Side-chain replacements in a minibinder against the iron donor protein CyaY

Target, CyaY from Porticoccus: MTEIGFTQLADELMLSVEDAIEGSGLDIDYESTGGVLTLTIEAENSKVIVSRQRAMSQVWLAARSGGFYLDHHDQNWRCTTTGETFEALLNRVCREQGAGEQEVFERSNG

Starting binder: MSEKEKEKREKQIEEIIQILKNFMKHAKDNLEKLEKEGASEDYIKKVEKEFMEQLLIIADILYKSMMEENQ

Modelled complex:
């Protein structure tokens, strides 16, 4: 994957997070700068960080429970250690950090 | 600043430090994995440089967020 192609896919992922937050109605603020997307979960004033790492062609997610790397494969971003999709991983860490049981990305019942 | 506000700020600082520790741990683990797999020194240095640049960006964002909340 080219660095330009990776950057486009990673930026699309980060925009999808913003769109999903807006569609969810959750009280989560977000700010993006320099390839880093910062989420603030207002219930606990806790942070989740999402960033693109161009040299490794990976997306990194930092949460209270740990840091996670995601590779893009077959049109999905997947965590290299847990196998979770980015969406599942983001839902899980947000739930752990005070978002409650409502999910940022609506899960597919399939 | 009230004592309650000092406690809130201290908890915020602790969480920020934990996020940075998580990043540093993952960076270290990745660099160790690359060394064990026999990656070139040039590649390892490139990856290390990117980790350090990302750490500085993340730290700056978290610091600014803490400053804005206290304004």
């Amino acid at each position: 994957m080219t660095e330009i192609g990776f950057t486009q896919l990673a930026d699309e992922l980060m925009l999808s997070v913003e769109d999903a937050i807006e569609g969810s109605g959750l009280d989560i603020d977000y700010e993006s700068t320099g390839g880093v997307l910062t989420l603030t979960i207002e219930a606990e004033n806790s942070k989740v960080i999402v960033s693109r790492q161009r040299a490794m062609s990976q997306v990194w997610l930092a949460a209270r429970s740990g840091g996670f790397y995601l590779d893009h494969h077959d049109q999905n971003w997947r965590c290299t250690t847990t196998g979770e999709t980015f969406e599942a991983l983001l839902n899980r860490v947000c739930r752990e950090q005070g978002a409650g049981e409502q999910e940022v990305f609506e899960r597919s019942n399939g | 600043m009230s004592e309650k506000e000092k406690e809130k700020r201290e908890k915020q600082i602790e969480e920020i430090i934990q996020i940075l520790k998580n990043f540093m741990k993952h960076a270290k683990d990745n660099l160790e994995k690359l060394e064990k797999e026999g990656a070139s020194e040039d590649y390892i240095k490139k990856v290390e440089k990117e980790f350090m640049e990302q750490l500085l960006i993340i730290a700056d964002i978290l610091y600014k967020s803490m400053m804005e909340e206290n304004q």

The site is mostly strand surface, running from target Asp29 to Tyr69, with a short helical stretch at Arg54 to Met56. Initially, the binder's first helix lies against target Trp60, Gly66 and Tyr69, while its second runs from Met56 across Val36 and Ile49 to Lys47. All structures and effects on binding are computed, and none is measured.

(1) With N22I and S65R, the candidate scores far above the starting binder and becomes the best design so far. Binder Ile22 rests on target Gly66, as asparagine did. Binder Arg65 trades serine's hydrogen bond to target Lys47 for salt bridges with Asp29 and Glu42. A long, positive side chain plausibly suits this acidic patch, although the gain belongs to both replacements together.

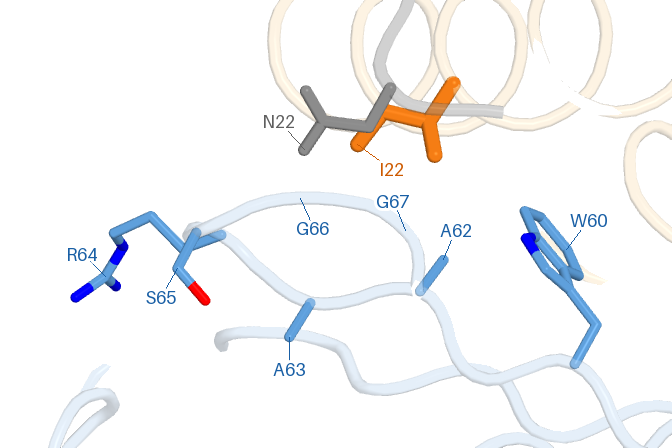
N22I near target Trp60 and Gly66, with the old side chain gray, the new one orange and target residues blue. Each close-up shows one of several predicted models, with close polar atoms joined by dashes; some don't hold up in repeat predictions, and the text doesn't count them.

(2) I19V and I57P make binding far less likely, by the model. Binder Ile19 had covered target Lys47 and Ile49, and binder Ile57 had covered Gly34 and Val36; the candidate has no reliable placement. Valine shortens one nonpolar contact, and proline, lacking a backbone amide hydrogen, may disrupt the second helix.

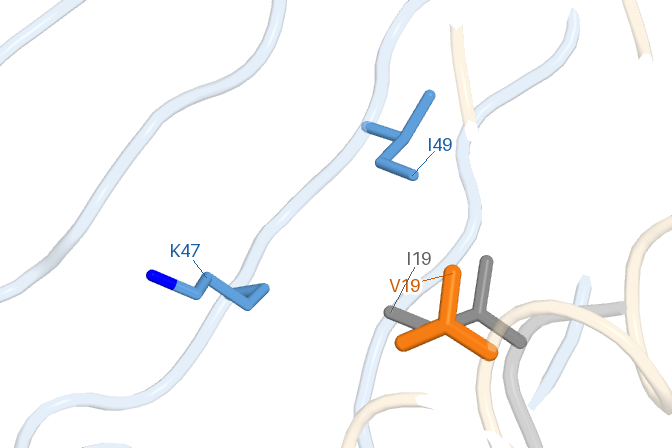
I19V beside target Lys47 and Ile49.

(3) The pair H26D and E69P scores far below the best design so far. Binder Asp26 still touches target Tyr69 but hydrogen-bonds to Trp60, whereas histidine bonded to Tyr69. Binder Pro69 loses glutamate's hydrogen bond to target Asn45 and salt bridge with Lys47, and binder Arg65 parts from target Asp29. These losses near the binder's C-terminus may explain the drop.

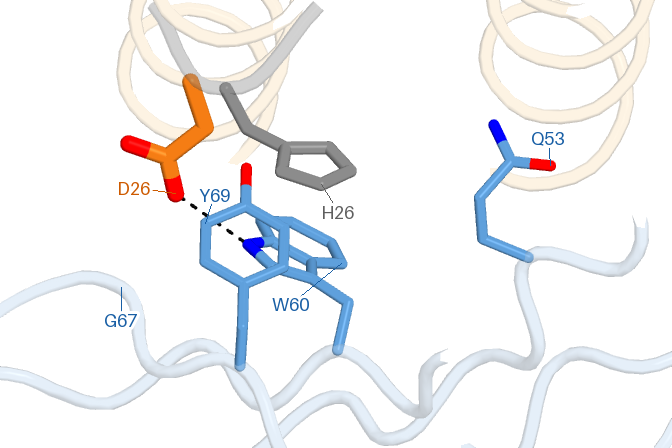
H26D beside target Trp60 and Tyr69.

(4) Q18M, H26D, Y43F and K64R together are more likely to bind, by the model, and all are carried forward. Binder Met18 and Arg64 engage target Arg64 and Glu31, respectively, from positions that had no stable contact. Binder Phe43 exchanges a hydrogen bond to the target's Ala55 backbone for nonpolar contact with Ala55 and Met56. Binder Asp26 again bonds to target Trp60 and adds a backbone hydrogen bond with Tyr69. Its presence here suggests that proline was the main liability in candidate 3.

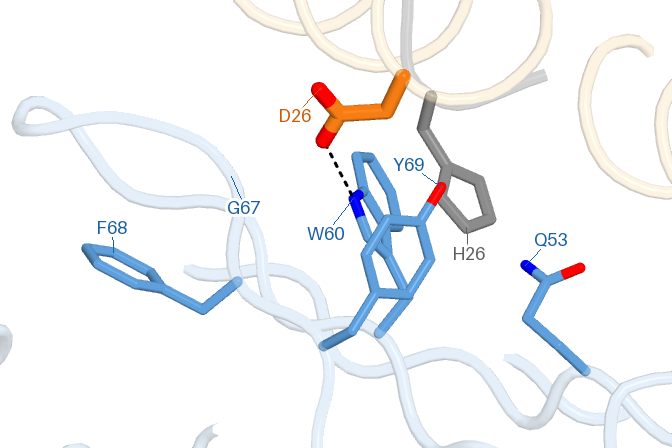
H26D with target Trp60, Gly67 and Tyr69.

(5) A candidate carrying L34I, K46R and E50Q falls far below the best design so far. Binder Ile34 keeps leucine's contact with target Met56, but binder Arg46 loses lysine's salt bridge with target Glu3. Binder Glu50 had hydrogen-bonded to the backbone of target Arg54 and Ala55 and formed a salt bridge with Arg54; neutral glutamine holds only Ala55. Losing two charge pairs is a plausible cause.

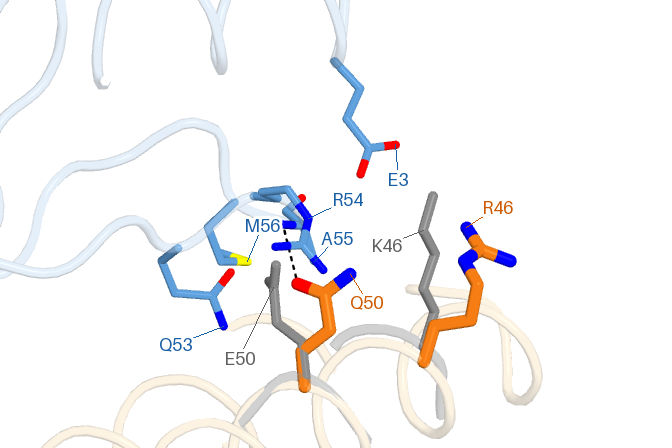
E50Q and K46R near target Glu3, Arg54 and Ala55.

(6) Predicted binding is also far less likely with L34M and E50L. Binder Met34 still reaches target Met56. Binder Leu50 touches target Ala55 but can form neither glutamate's hydrogen bonds nor its salt bridge, and binder Phe43 leaves target Ala55 and Met56. The backbone of this short target helix appears to need a hydrogen-bond acceptor.

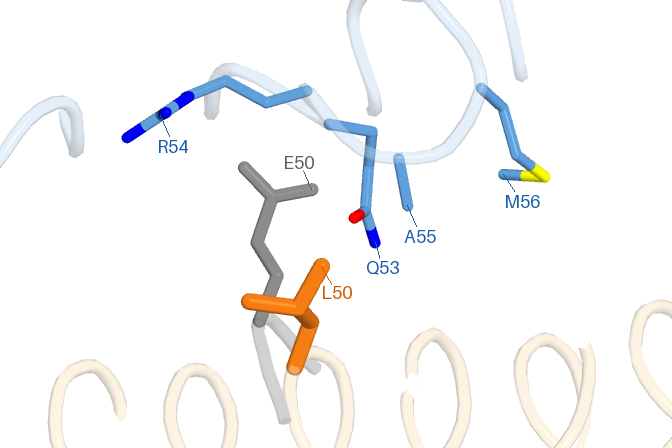
E50L beside target Arg54 and Ala55.

(7) E50L, F51T and Q54E score far below the best design so far. No dependable complex emerges, so only the former contacts are informative. Besides the Glu50 network, these replacements remove the binder's Phe51 ring from target Gln53 and put a charge at binder position 54, where glutamine bonded to target Ser51 and the Gly34 backbone. Their separate effects are unknown.

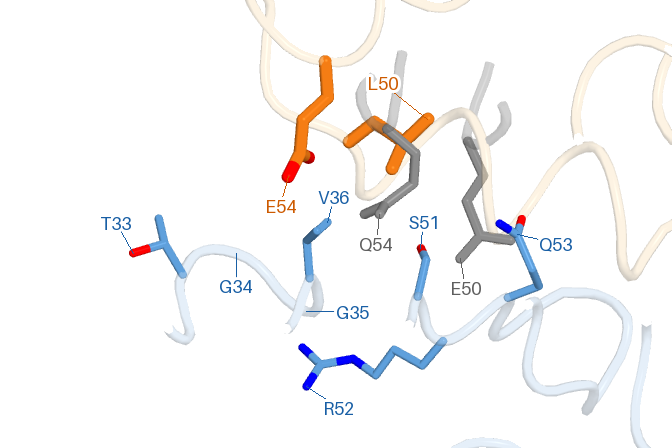
E50L and Q54E near target Gly34, Ser51 and Gln53, with the candidate laid onto the earlier design's pose.

(8) Combining E15Y, I22N, F23L and K46H leaves the binder far less likely to bind, by the model. Binder Tyr15 preserves glutamate's contacts with target Ser46 and Lys47, and binder Leu23 stays on target Trp60. However, binder Asn22 releases target Gly66, and His46 loses the salt bridge with target Glu3. Binder Met18, Ile19 and Asp26 also lose contacts, suggesting that the first helix sits less snugly.

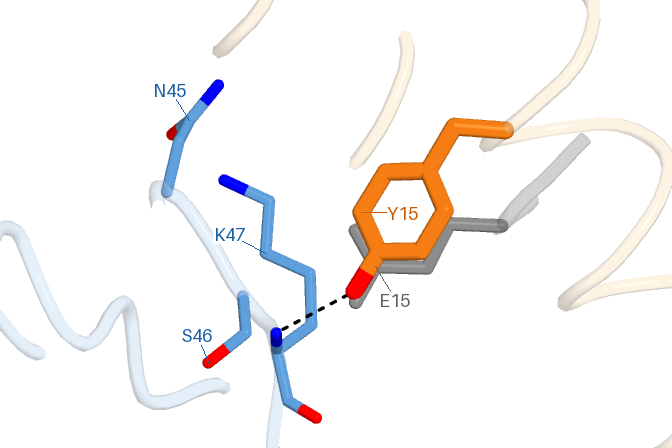
E15Y beside target Ser46 and Lys47.

(9) The candidate with F23L, E50R and R65M scores far lower than the best design so far. Its position on the target is uncertain. Binder Arg50 would put positive charge beside target Arg54, binder Met65 cannot replace arginine's salt bridges with target Asp29 and Glu31, and binder Leu23 offers target Trp60 no ring. Poorer charge matching at two sites is a reasonable inference.

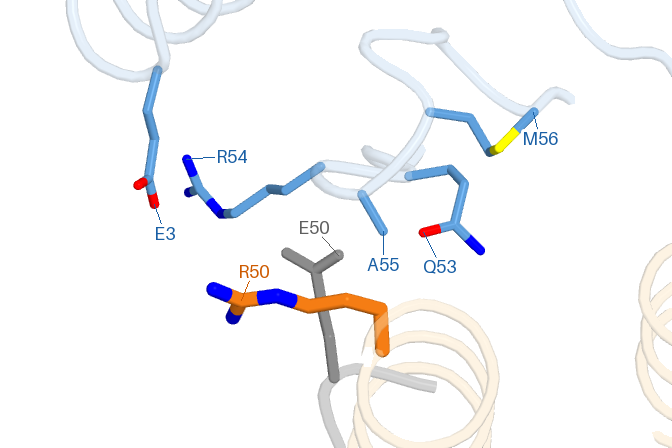
E50R near target Gln53, Arg54 and Ala55.

(10) F23H, M52E and I57L score above the best design so far, and this candidate takes its place. Binder His23 and Leu57 keep their predecessors' partners, target Trp60 and target Gly34 and Val36, respectively. Binder position 52 has no stable target contact before or after. Nearby, binder Gln54 gains a hydrogen bond to target Gln53, and binder Ile58 reaches target Trp60. A small repacking may help, but the replacements' own contacts do not explain the gain.

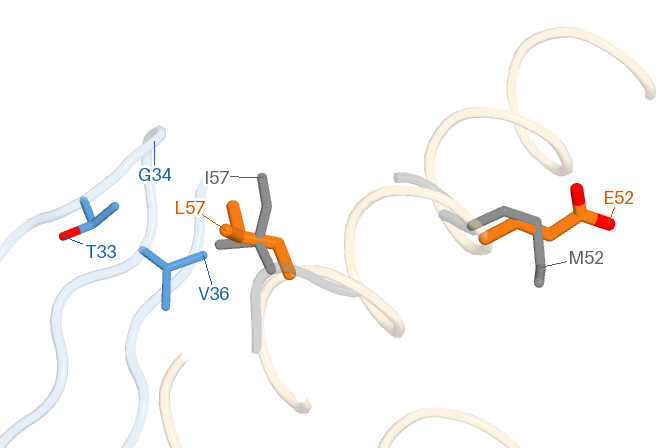
I57L and M52E, with target Thr33, Gly34 and Val36.

(11) By the model, E50D, Q54M and I58M make binding far less likely. The complex cannot be placed with confidence. At binder position 50, aspartate keeps the charge but may be too short to reach the target's Arg54 and Ala55 backbone. Binder Met54 gives up glutamine's hydrogen bonds to target Arg52 and Gln53, while flexible Met58 replaces a branched side chain seated on target Val36, Ile49 and Trp60.

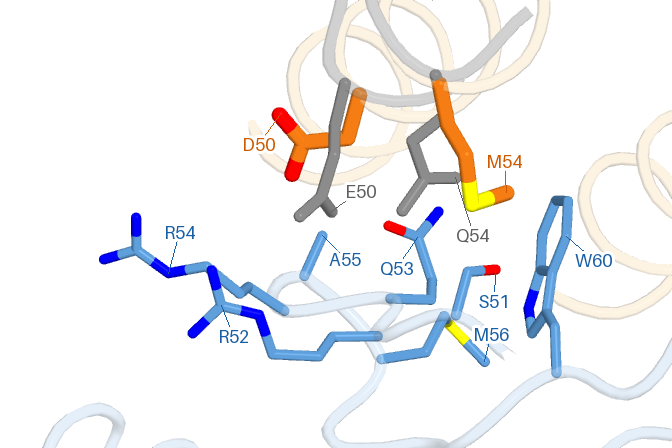
E50D and Q54M near target Arg52, Gln53, Arg54 and Ala55.

(12) With L34I, E50R, F51L and R65L, the candidate scores far below the best design so far. Again, no trustworthy placement results. Binder positions 34 and 51, previously on target Met56 and Gln53, stay nonpolar. The larger chemical changes are the charge reversal beside target Arg54 and the removal of the positive charge facing target Asp29 and Glu31, echoing candidate 9.

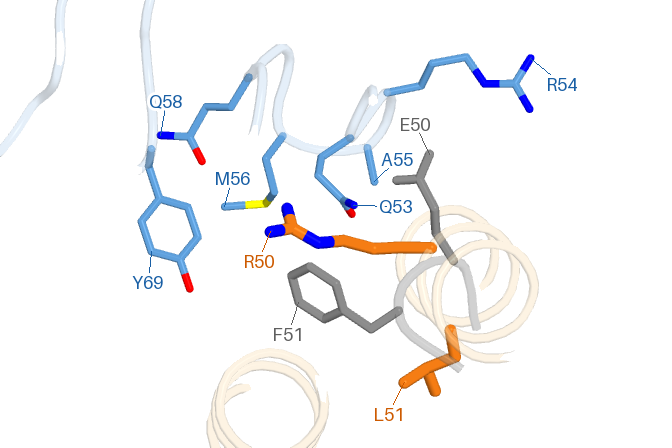
E50R and F51L near target Gln53, Arg54 and Ala55.

(13) D26W, E50N, I61Y and R65K yield a design far less likely to bind, by the model. Binder Trp26 spreads over target Trp60, Leu61, Ala62, Gly67 and Tyr69, and binder Tyr61 moves from target Val36 to Glu31, Thr38, Thr40 and Lys47. Yet binder Asn50 only grazes target Gln53, Lys65 keeps the salt bridge with target Asp29 but not Glu31, and His23 leaves target Trp60. The broader aromatic contacts apparently do not compensate.

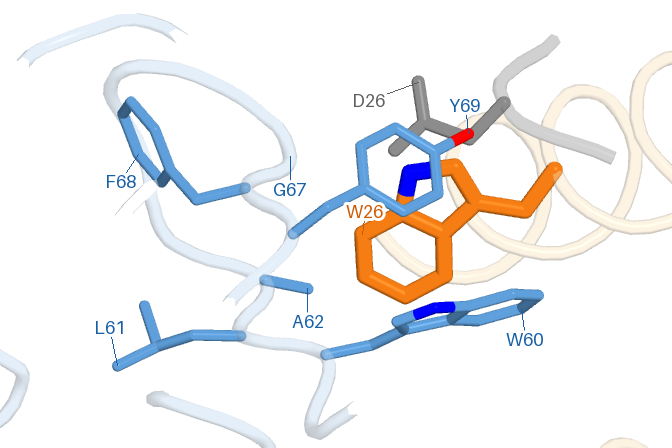
D26W against target Trp60, Ala62, Gly67 and Tyr69.

(14) The set K46E, Q54S, R65Q and E69D scores below the best design so far. Binder Glu46 loses the salt bridge with target Glu3, and Ser54 is apparently too short for glutamine's hydrogen bonds. Binder Gln65 swaps salt bridges for hydrogen bonds to target Glu31, Thr38 and Lys47. Binder Asp69 holds target Asn45 but no longer pairs with Lys47. These remaining polar contacts, with binder Glu50 intact, may limit the damage.

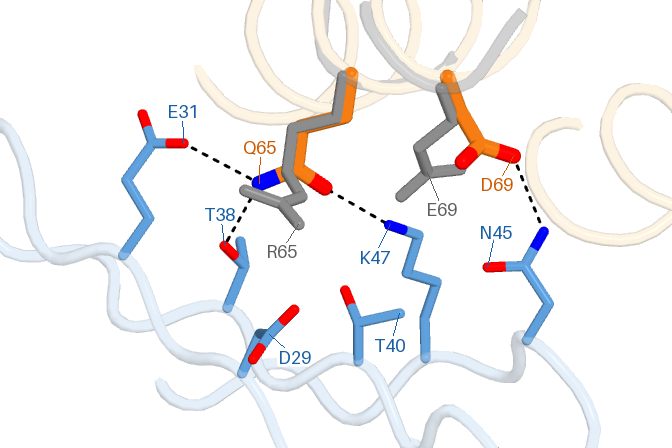
R65Q and E69D near target Asp29, Glu31, Asn45 and Lys47.

(15) F51Y, I61T, R64V and R65V are predicted to be far less likely to bind. Binder Tyr51 shifts from target Gln53 to Tyr69. Binder Thr61, Val64 and Val65 make no lasting contact, giving up target Val36 and the salt bridges with Asp29 and Glu31. Short side chains seem to leave this end of the helix unanchored, even with binder Glu50 retained.

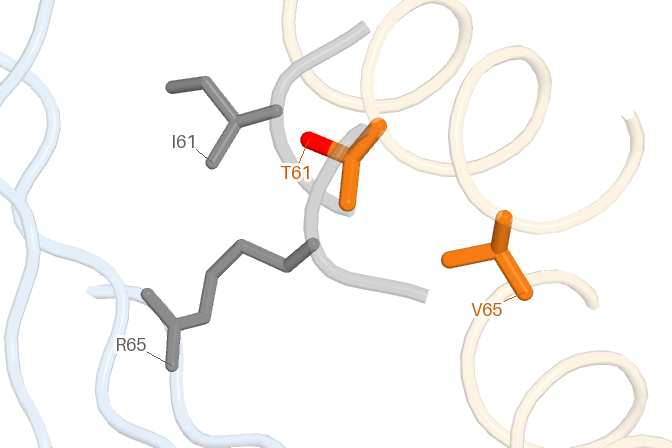
R65V and I61T, with the old binder laid onto the new pose and no target residue close enough to draw.

(16) F51H, L57T and R64Y score about level with the best design so far, which is retained. Binder His51 hydrogen-bonds to target Gln53, where phenylalanine packed, and Thr57 only brushes target Gly34 and Val36. Binder Tyr64 loses the salt bridge with target Glu31, while binder Arg65 switches from Glu31 to Glu42. These positions appear to have some latitude, though gains and losses could be cancelling.

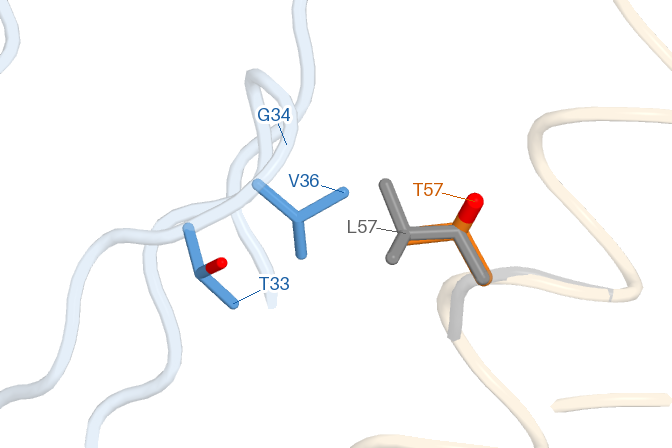
L57T beside target Thr33, Gly34 and Val36.

The best design overall is candidate 10, which scores far above the start and has a confidently predicted interface. It carries Q18M, N22I, F23H, H26D, Y43F, M52E, I57L, K64R and S65R.

Final binder: MSEKEKEKREKQIEEIIMILKIHMKDAKDNLEKLEKEGASEDFIKKVEKEFEEQLLLIADILYRRMMEENQ

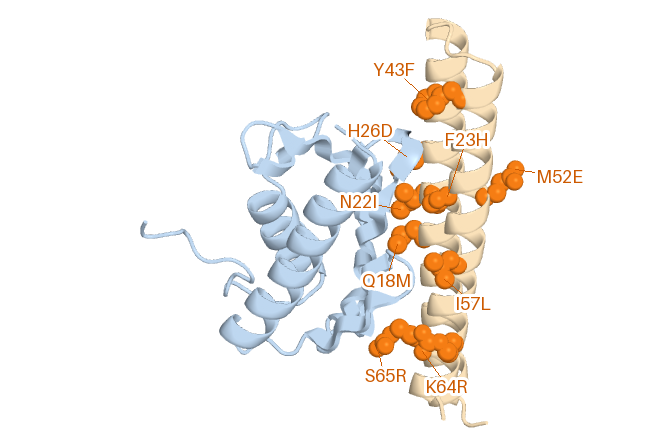
The final complex, with the target pale blue, the binder pale orange and side chains that differ from the start as orange spheres.

The predictions favor a nonpolar center flanked by matched polar groups, although no replacement is tested alone. The most consistent preferences are binder Glu50, accepting hydrogen bonds from the target's Arg54 and Ala55 backbone, and binder Arg65, facing the acidic patch around target Asp29 and Glu31. Every candidate that replaces either scores lower, even with aspartate or lysine. Binder Lys46, Gln54 and Glu69 supply further polar links to target Glu3, Gln53 and Lys47, respectively.

In the center, the favored design sets aliphatic binder side chains at 19, 58 and 61 on target Ile49 and Val36, Ile22 on target Gly66, and a ring at 23 with Asp26 against target Trp60. Binder Leu34, Phe43 and Val47 cover target Met56. Binder positions 51, 57 and 64 appear more permissive. The predictions disfavor proline in the second helix, shortened or neutralized charged anchors, and positive charge at binder position 50.